The target was an RNA-binding protein, with this sequence: MRDVPIRDEVIRLGQLLKYSGLVDSGTEAKHVLTEGLVQVNGEPESRRGRQLRAGDVVALKGDDEPVRITPCPT

The starting binder was an antibody Fv, numbered sequentially along each chain: VH: QVQLQQSGPRLVRPSQTLSLTCAISGDSVTNRTSLWSWIRQSPSRGLEWLGRTFYSSRLVNEYAVSVKSRITVNPDTSRNQFTLQLNSVTPEDTALYYCARKSISSSSGPNTYWGQGTLVTVSS VL: QSALTQPASVSGSPGQSITISCTGTSSDIGSYFVVTWYQQHPDKAPKVLLYYVSDRASGVSSRFSGSKSGNTASLTISGLQAEDQADYHCSSLTSSGQIVFGGGTKLTVL

A model of the two together, with the target as the first chain:
């Protein structure tokens, strides 16, 4: 599990996938979502605009490094 | 260019194991951006997703609930292919079987390459 | 026993618009944008027309459009042409992580 701090209170899933390095591009972010490979808190998620907050966990199926969102300290 | 060539028997007896092979050219079965699937089609049930295999940090296998107790899909890296094994077949498993490849890295949208199809009859 | 419900057949005349429905539940189409439409001509493998509800695959005419509302996804074909005569299939992701298909719709162009 790898912690990823975010600047704002909220980040959208499509942005998080790129920002965290789980995918390399916005095109890849869309494709992993369209193939059902993305989980949020252990459940399938396909919405690019799903809002995520500190404590949320994002994983790609078969990836051994899930991402946990953390607050950005000052 | 990706091509998928299917092979396997066209007639299988009830209670036996159905085994099909999908040979890959133009891609690698270990390509982390490729998803390898088996799908079948019958007049009575239409298209059915059976399962898929793909590499990420580890090998992932996912199977349809309806066949989960009887199915195995295995990649074979040395021969650059993947297989379908379906145990304990009945006449309801009679169908046209396809292997398919989807890329999650294509800039032009998800392209699916299909094998030529194998019509498998399960009959005494 | 398809998980998604499609009409068995639809017909239209050249130049008309037609819509094919694909109805599921809140556990599939209602919750997920993983909705794909396939076109299948006789003796050929299916090909993707639309994915992610409404995005056209490469080379697919803008005459094909998609949407969803509630638990129903829709494929609309405008300016119907003879070569559109084919079988059409929908699929969706489910809450259990499965991919499920509709029963298919035979489109006849009269």

Every structure and binding outcome I describe was computed, not measured.

The first mutant changed heavy-chain Ser56 to Asp and Val60 to Glu. Ser56 had hydrogen-bonded to the backbone of target Gly62, while Val60 grazed target Lys61 and Gly62. Once these mutations were introduced, the antibody became a far weaker predicted binder. It could not be placed reliably on the target. The added acids may have been repelled by target Asp63 and Asp64, though neither mutation was tested alone.

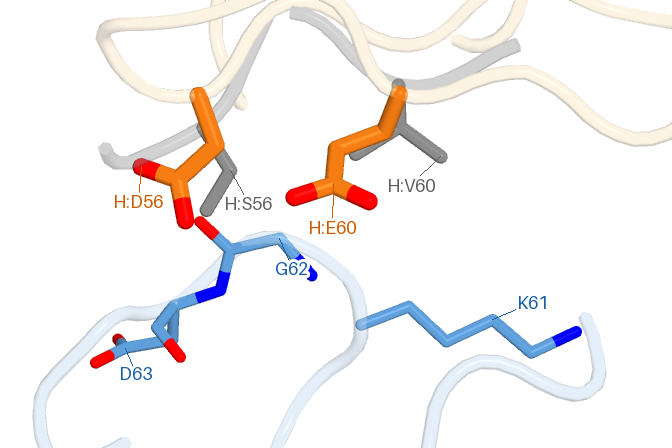
Heavy-chain Ser56 to Asp and Val60 to Glu are overlaid on the earlier pose, old side chains gray and new ones orange, with target Lys61, Gly62 and Asp63 in blue. These views use one predicted model apiece and draw its polar contacts as dashes; some don't hold up in repeat predictions, and the text doesn't count them.

Next came heavy-chain Leu35 to His and Ser106 to Gln. Leu35 had rested against target Glu35 and Leu37, and Ser106 just reached target Thr27. My guess, from the prediction, was that the pair greatly weakened binding. No dependable complex emerged, but a polar ring may have been a poor substitute for leucine beside the hydrophobic target Leu37.

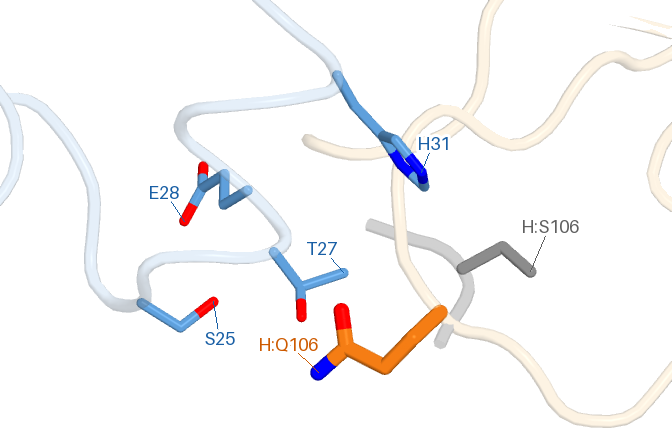
Heavy-chain Ser106 to Gln is shown with target Ser25, Thr27, Glu28 and His31.

Light-chain Val34, which lay against target Thr34, was then changed to Leu. Computed against the working design, still the starting antibody, the outcome was flat for binding. Leucine kept that contact and also reached target Ser46, so touching more of the target brought no evident benefit.

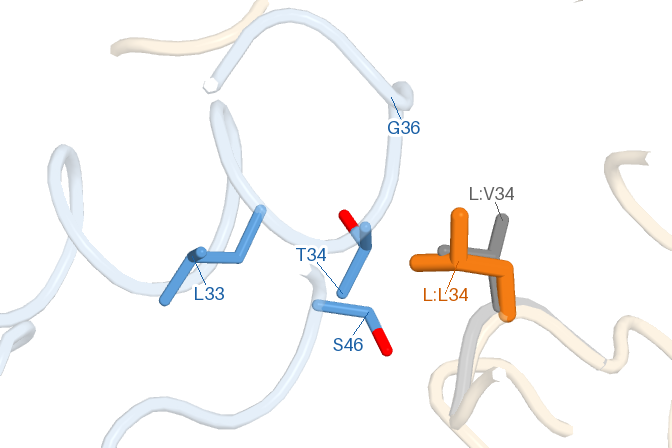
Light-chain Val34 to Leu is shown with target Leu33, Thr34, Gly36 and Ser46.

Another mutant paired light-chain Val34 to Trp, beside target Thr34, with heavy-chain Arg52 to Pro. The arginine had hydrogen-bonded to the backbone of target Glu35. With both in place, the antibody became a much weaker binder in the prediction, and its position on the target was uncertain. Proline cannot donate that hydrogen bond and may have distorted its loop, while tryptophan may have been too bulky.

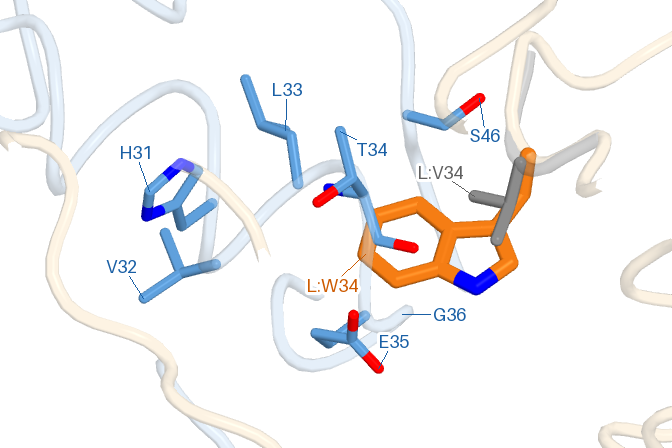
Light-chain Val34 to Trp is overlaid on the earlier pose, near target His31 through Gly36 and Ser46.

Then light-chain Val34, the neighbour of target Thr34, went to Ala on its own. My reading of the prediction was that this strengthened binding, and the mutant became the working design. Alanine still touched target Thr34, although light-chain Tyr52 no longer did. Heavy-chain Ser57 gained a hydrogen bond to the backbone of target Asp64, heavy-chain Ile104 reached target Val32, and light-chain Tyr51 reached target His31. Perhaps the small side chain let the interface settle differently, though leucine's neutral result argued against a simple size rule.

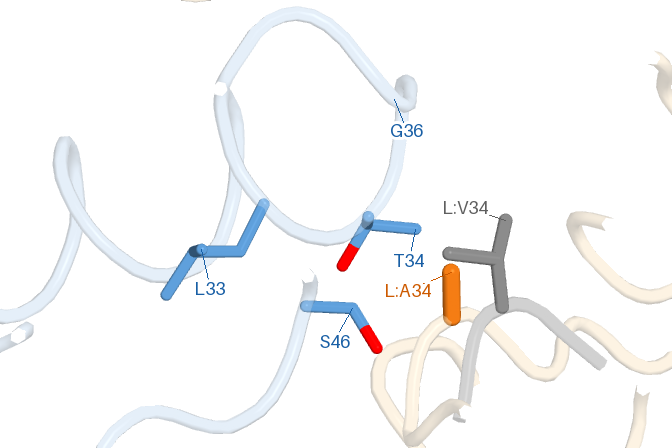
Light-chain Val34 to Ala is shown with target Leu33, Thr34, Gly36 and Ser46.

Light-chain Tyr32 to Pro replaced a ring that had leaned on target Pro44 and Ser46. Against the working design, the computed outcome was negative for binding. Proline touched target Arg47 instead, and light-chain Phe33 lost its own contact with that residue. Proline's constrained backbone probably shifted the loop.

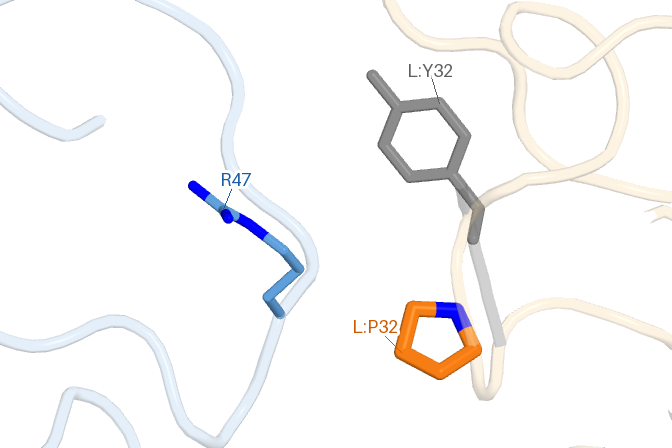
Light-chain Tyr32 to Pro is shown near target Arg47, with the old binder overlaid on the new pose.

The next mutant combined heavy-chain Ser56 to Arg, heavy-chain Lys102 to Thr and light-chain Phe33 to Glu. Ser56 had bonded to target Gly62, and Lys102 had formed a salt bridge with target Glu35. Phe33 had lain against target Arg47, its backbone bonded to target Ser46. Once all three were introduced, the antibody became a tighter predicted binder, and they were carried forward.

Arg56 traded the serine's hydrogen bond for a salt bridge with target Asp63. Thr102 touched target Glu35 without a bridge, and Glu33 kept the phenylalanine's contacts. Heavy-chain Ser57 lost its bond to target Asp64. A positive charge facing an acidic loop was a plausible source of the gain, and fitted the earlier aspartate result, but no mutant isolated it.

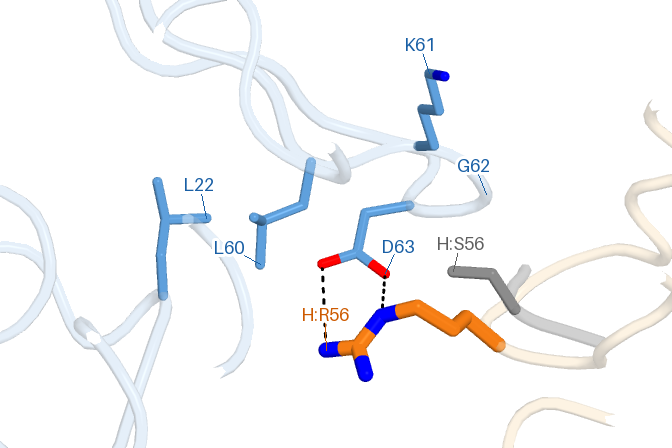
Heavy-chain Ser56 to Arg is shown with target Leu22 and Leu60 through Asp63.

Heavy-chain Ser57 to Lys followed. The serine had sat against target Asp63 and Asp64, sharing a backbone-to-backbone hydrogen bond with target Gly62. My guess from the modelling was that lysine left binding essentially unchanged. Those contacts all survived, while heavy-chain Arg56 lost its close fit against target Asp63 and gained a salt bridge with target Glu28. The backbone bond presumably mattered more here than the side chain.

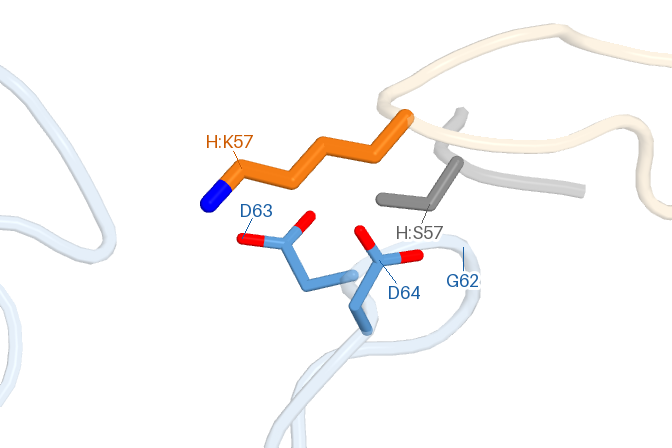
Heavy-chain Ser57 to Lys is shown with target Gly62, Asp63 and Asp64.

Light-chain Leu93, which rested on target Gly36, was changed to His. Computed against the working design, binding came out level. Histidine hydrogen-bonded to the backbone of target Thr34 and touched target Glu35, apparently an even trade for the leucine's contact.

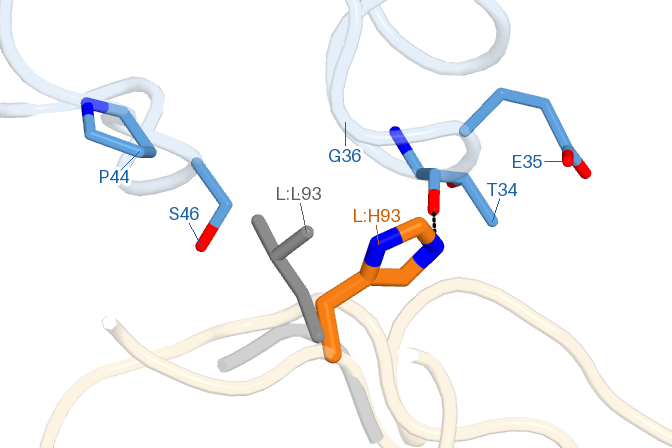
Light-chain Leu93 to His is shown with target Thr34, Glu35, Gly36, Pro44 and Ser46.

Three heavy-chain mutations then came together: Leu35 to Ala, Arg58 to Gln and Pro110 to Thr. Leu35 had contacted target Glu35 and Leu37, Arg58 had shared a backbone hydrogen bond with target Gly62, and Pro110 had brushed target His31 and Glu35. With these introduced, the antibody became a far weaker binder in the model. Gln58 kept the backbone bond and Thr110 still brushed target His31, but Ala35 made no lasting contact. I suspected the space left by the leucine, although the other mutations could have contributed.

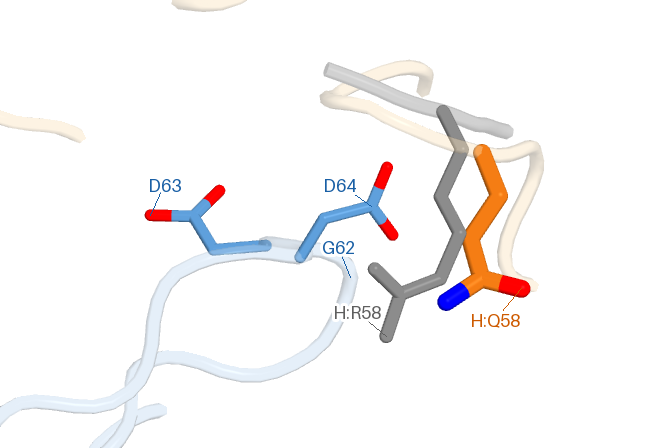
Heavy-chain Arg58 to Gln is shown with target Gly62, Asp63 and Asp64.

Heavy-chain Ser57 to Asn was tried with light-chain Tyr51 to Glu. The serine had lain along target Gly62 through Asp64, and the tyrosine against target His31. I took the prediction to mean that binding stayed much the same. Asn57 preserved the serine's contacts, while Glu51 formed a salt bridge with target Lys30 and a hydrogen bond with target His31. The cost of taking polar groups out of water may have cancelled those gains.

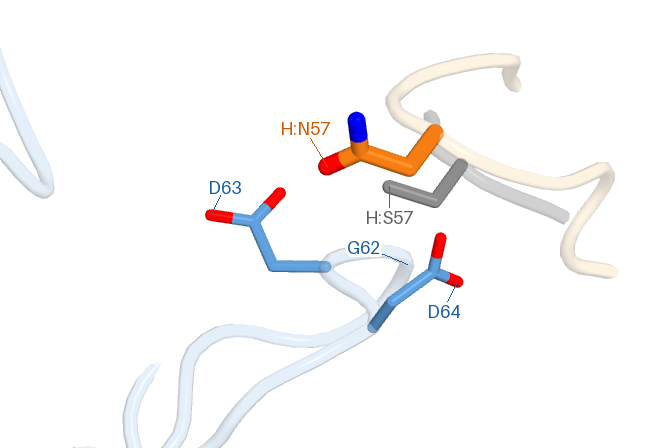
Heavy-chain Ser57 to Asn is shown with target Gly62, Asp63 and Asp64.

Heavy-chain Ser107 to Ala and light-chain Ser31 to Pro altered residues that had only skimmed target Thr27 and Arg47, respectively. Compared with the working design, the computed outcome was flat. Ala107 had no persistent partner. Pro31 settled against target Arg47, but light-chain Glu33 lost that contact and light-chain Tyr32 left target Pro44 and Ser46. The loop seemed to have exchanged one set of contacts for another.

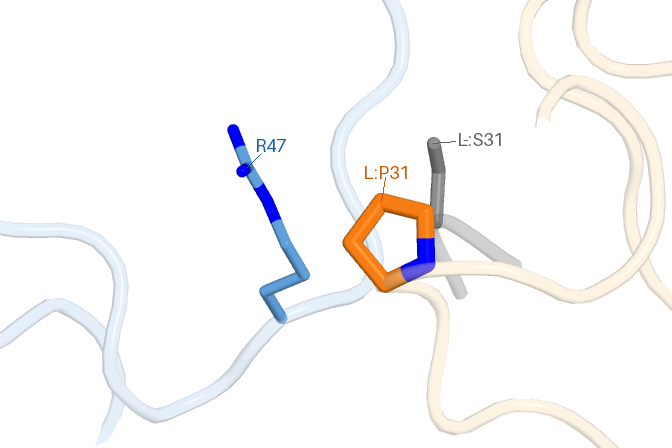
Light-chain Ser31 to Pro is shown near target Arg47, with the old binder overlaid on the new pose.

Next were heavy-chain Leu35 to Arg and Ile104 to Leu. Both original residues had touched target Leu37, with Leu35 also meeting target Glu35, and Ile104 target His31 and Val32. Once the pair was introduced, the antibody became a weaker predicted binder. Arg35 made a salt bridge with target Glu35 and Leu104 lay against target Glu28 and His31, but neither reached target Leu37. Contacts around heavy-chain Arg56 also shifted. The new charge pairing probably could not repay the lost hydrophobic contact.

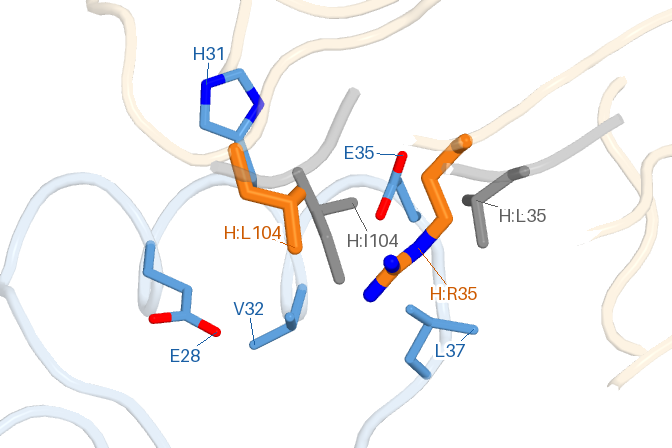
Heavy-chain Ile104 to Leu and Leu35 to Arg are shown with target Glu28, His31, Val32, Glu35 and Leu37.

Heavy-chain Phe54 to Tyr came with heavy-chain Gly109 to Lys. The phenylalanine had pressed against target Leu37 and Lys61, while the glycine hardly met target His31. My guess, given the computation, was that these left binding about where it had been. Both positions kept their contacts, and nearby heavy-chain residues added others with target His31, to no clear effect. Either aromatic ring seemed able to cover target Leu37.

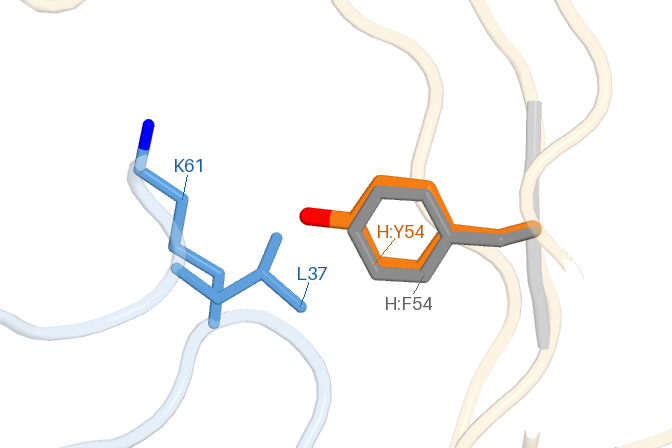
Heavy-chain Phe54 to Tyr is shown with target Leu37 and Lys61.

Another mutant joined heavy-chain Thr33 to Tyr with light-chain Tyr32 to Ser. The threonine had made no consistent contact, whereas the light-chain tyrosine had leaned on target Pro44 and Ser46. Computed against the working design, the outcome was positive for binding, and both mutations were kept.

Light-chain Ser32 hydrogen-bonded to target Ser46, while heavy-chain Tyr33 only grazed target Glu28. Elsewhere, light-chain Glu33 bonded to the backbone of target Arg48, and heavy-chain Arg32 formed a salt bridge with target Asp63. Heavy-chain Ile104 exchanged target Val32 for Glu35, and heavy-chain Leu35 slipped off target Leu37. Serine may have allowed a polar fit that proline had not, but the credit belonged to the pair.

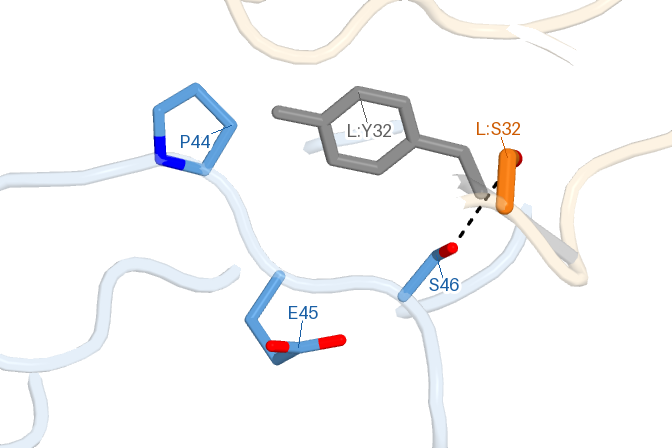
Light-chain Tyr32 to Ser is shown with target Pro44, Glu45 and Ser46.

Then came heavy-chain Tyr33 to Arg and Thr102 to Val. The tyrosine had been at the fringe of target Glu28, and the threonine against target Glu35. With both introduced, the antibody became neither a tighter nor a weaker predicted binder. Arg33 made salt bridges with target Asp24 and Glu28, and Val102 kept the threonine's contact. The contacts did not explain why those bridges brought no gain.

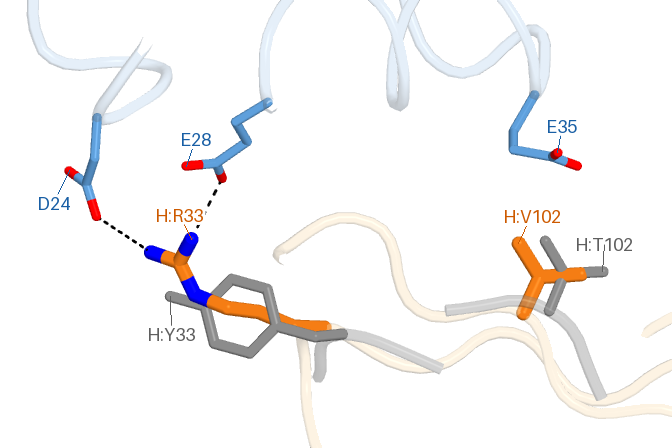
Heavy-chain Tyr33 to Arg and Thr102 to Val are shown with target Asp24, Glu28 and Glu35.

Heavy-chain Arg58 to Asn replaced a residue that by now bonded to the backbones of target Gly62 and Asp63 and formed a salt bridge with target Asp64. My reading was that predicted binding hardly moved. Asparagine kept the backbone pairing and added hydrogen bonds to target Gly62 and Asp64, which may have made up for the lost bridge.

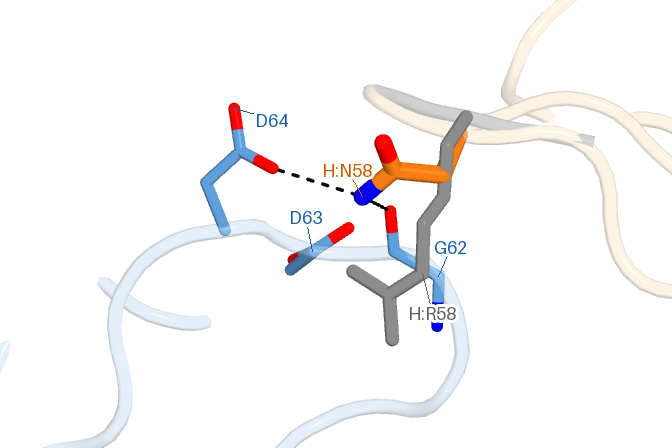
Heavy-chain Arg58 to Asn is shown with target Gly62, Asp63 and Asp64.

Heavy-chain Thr102 to Ile was paired with light-chain Ser96 to Asn. The threonine had contacted target Glu35, and the serine had just reached target Pro44. Set against the working design, the computed outcome was flat for binding. Both replacements kept those contacts, suggesting that neither hydroxyl was essential.

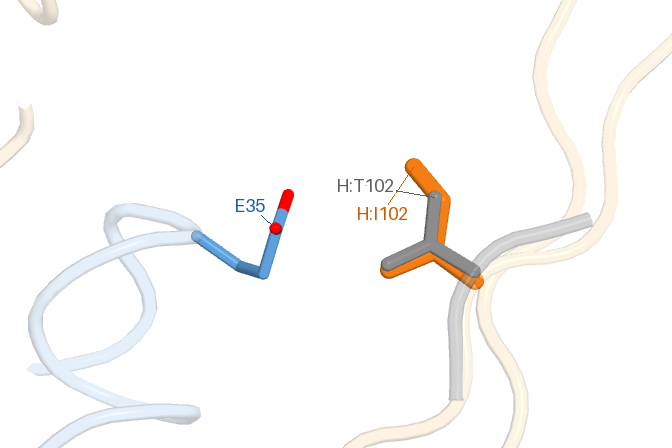
Heavy-chain Thr102 to Ile is shown with target Glu35.

The best design overall therefore carried heavy-chain Thr33 to Tyr, Ser56 to Arg and Lys102 to Thr, with light-chain Tyr32 to Ser, Phe33 to Glu and Val34 to Ala. It was predicted to bind far better than the starting antibody, through a confidently modelled interface.

Its sequence was: VH: QVQLQQSGPRLVRPSQTLSLTCAISGDSVTNRYSLWSWIRQSPSRGLEWLGRTFYRSRLVNEYAVSVKSRITVNPDTSRNQFTLQLNSVTPEDTALYYCARTSISSSSGPNTYWGQGTLVTVSS VL: QSALTQPASVSGSPGQSITISCTGTSSDIGSSEAVTWYQQHPDKAPKVLLYYVSDRASGVSSRFSGSKSGNTASLTISGLQAEDQADYHCSSLTSSGQIVFGGGTKLTVL

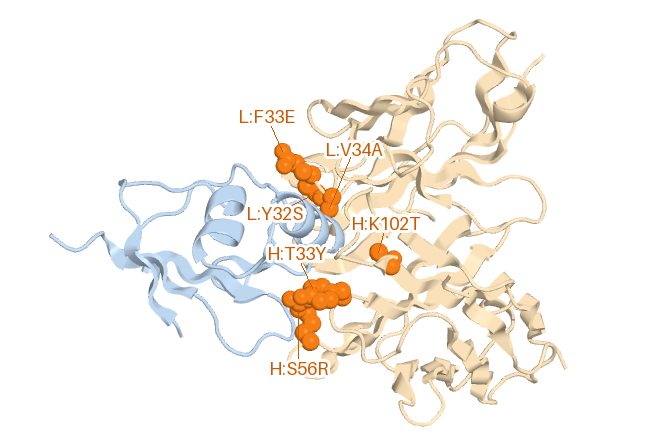
The whole final complex is shown with the target pale blue, the binder pale orange and the side chains that differ from the start as orange spheres.

So what did this target want from a binder? Along its acidic loop, Gly62 through Asp64, the predictions favored backbone hydrogen bonds from heavy-chain positions 57 and 58, where other polar side chains were tolerated, and arginines at heavy-chain 32 and 56 facing target Asp63. Around target His31, Glu35 and Leu37, they favored hydrophobic heavy-chain Leu35 and Ile104, an aromatic ring at heavy-chain 54, and threonine, valine or isoleucine at heavy-chain 102. The best model also retained heavy-chain Arg52 bonded to the backbone of target Glu35, and salt bridges from heavy-chain Glu62 to target Lys61 and light-chain Asp55 to target Lys30.

On the light chain, the predictions favored a small alanine at 34 beside target Thr34, the only gain traced to a single mutation. They also favored hydrogen bonds from light-chain Ser32, Glu33 and Tyr52 to the target's Ser46 through Arg48 loop.

They argued against proline at light-chain 32. Less certainly, because these came in combinations, they argued against acids at heavy-chain 56 and 60, proline at heavy-chain 52, tryptophan at light-chain 34, and replacing heavy-chain Leu35 or Ile104. Extra salt bridges often left predicted binding unchanged, and were no reason to give up the hydrophobic contacts around target Leu37.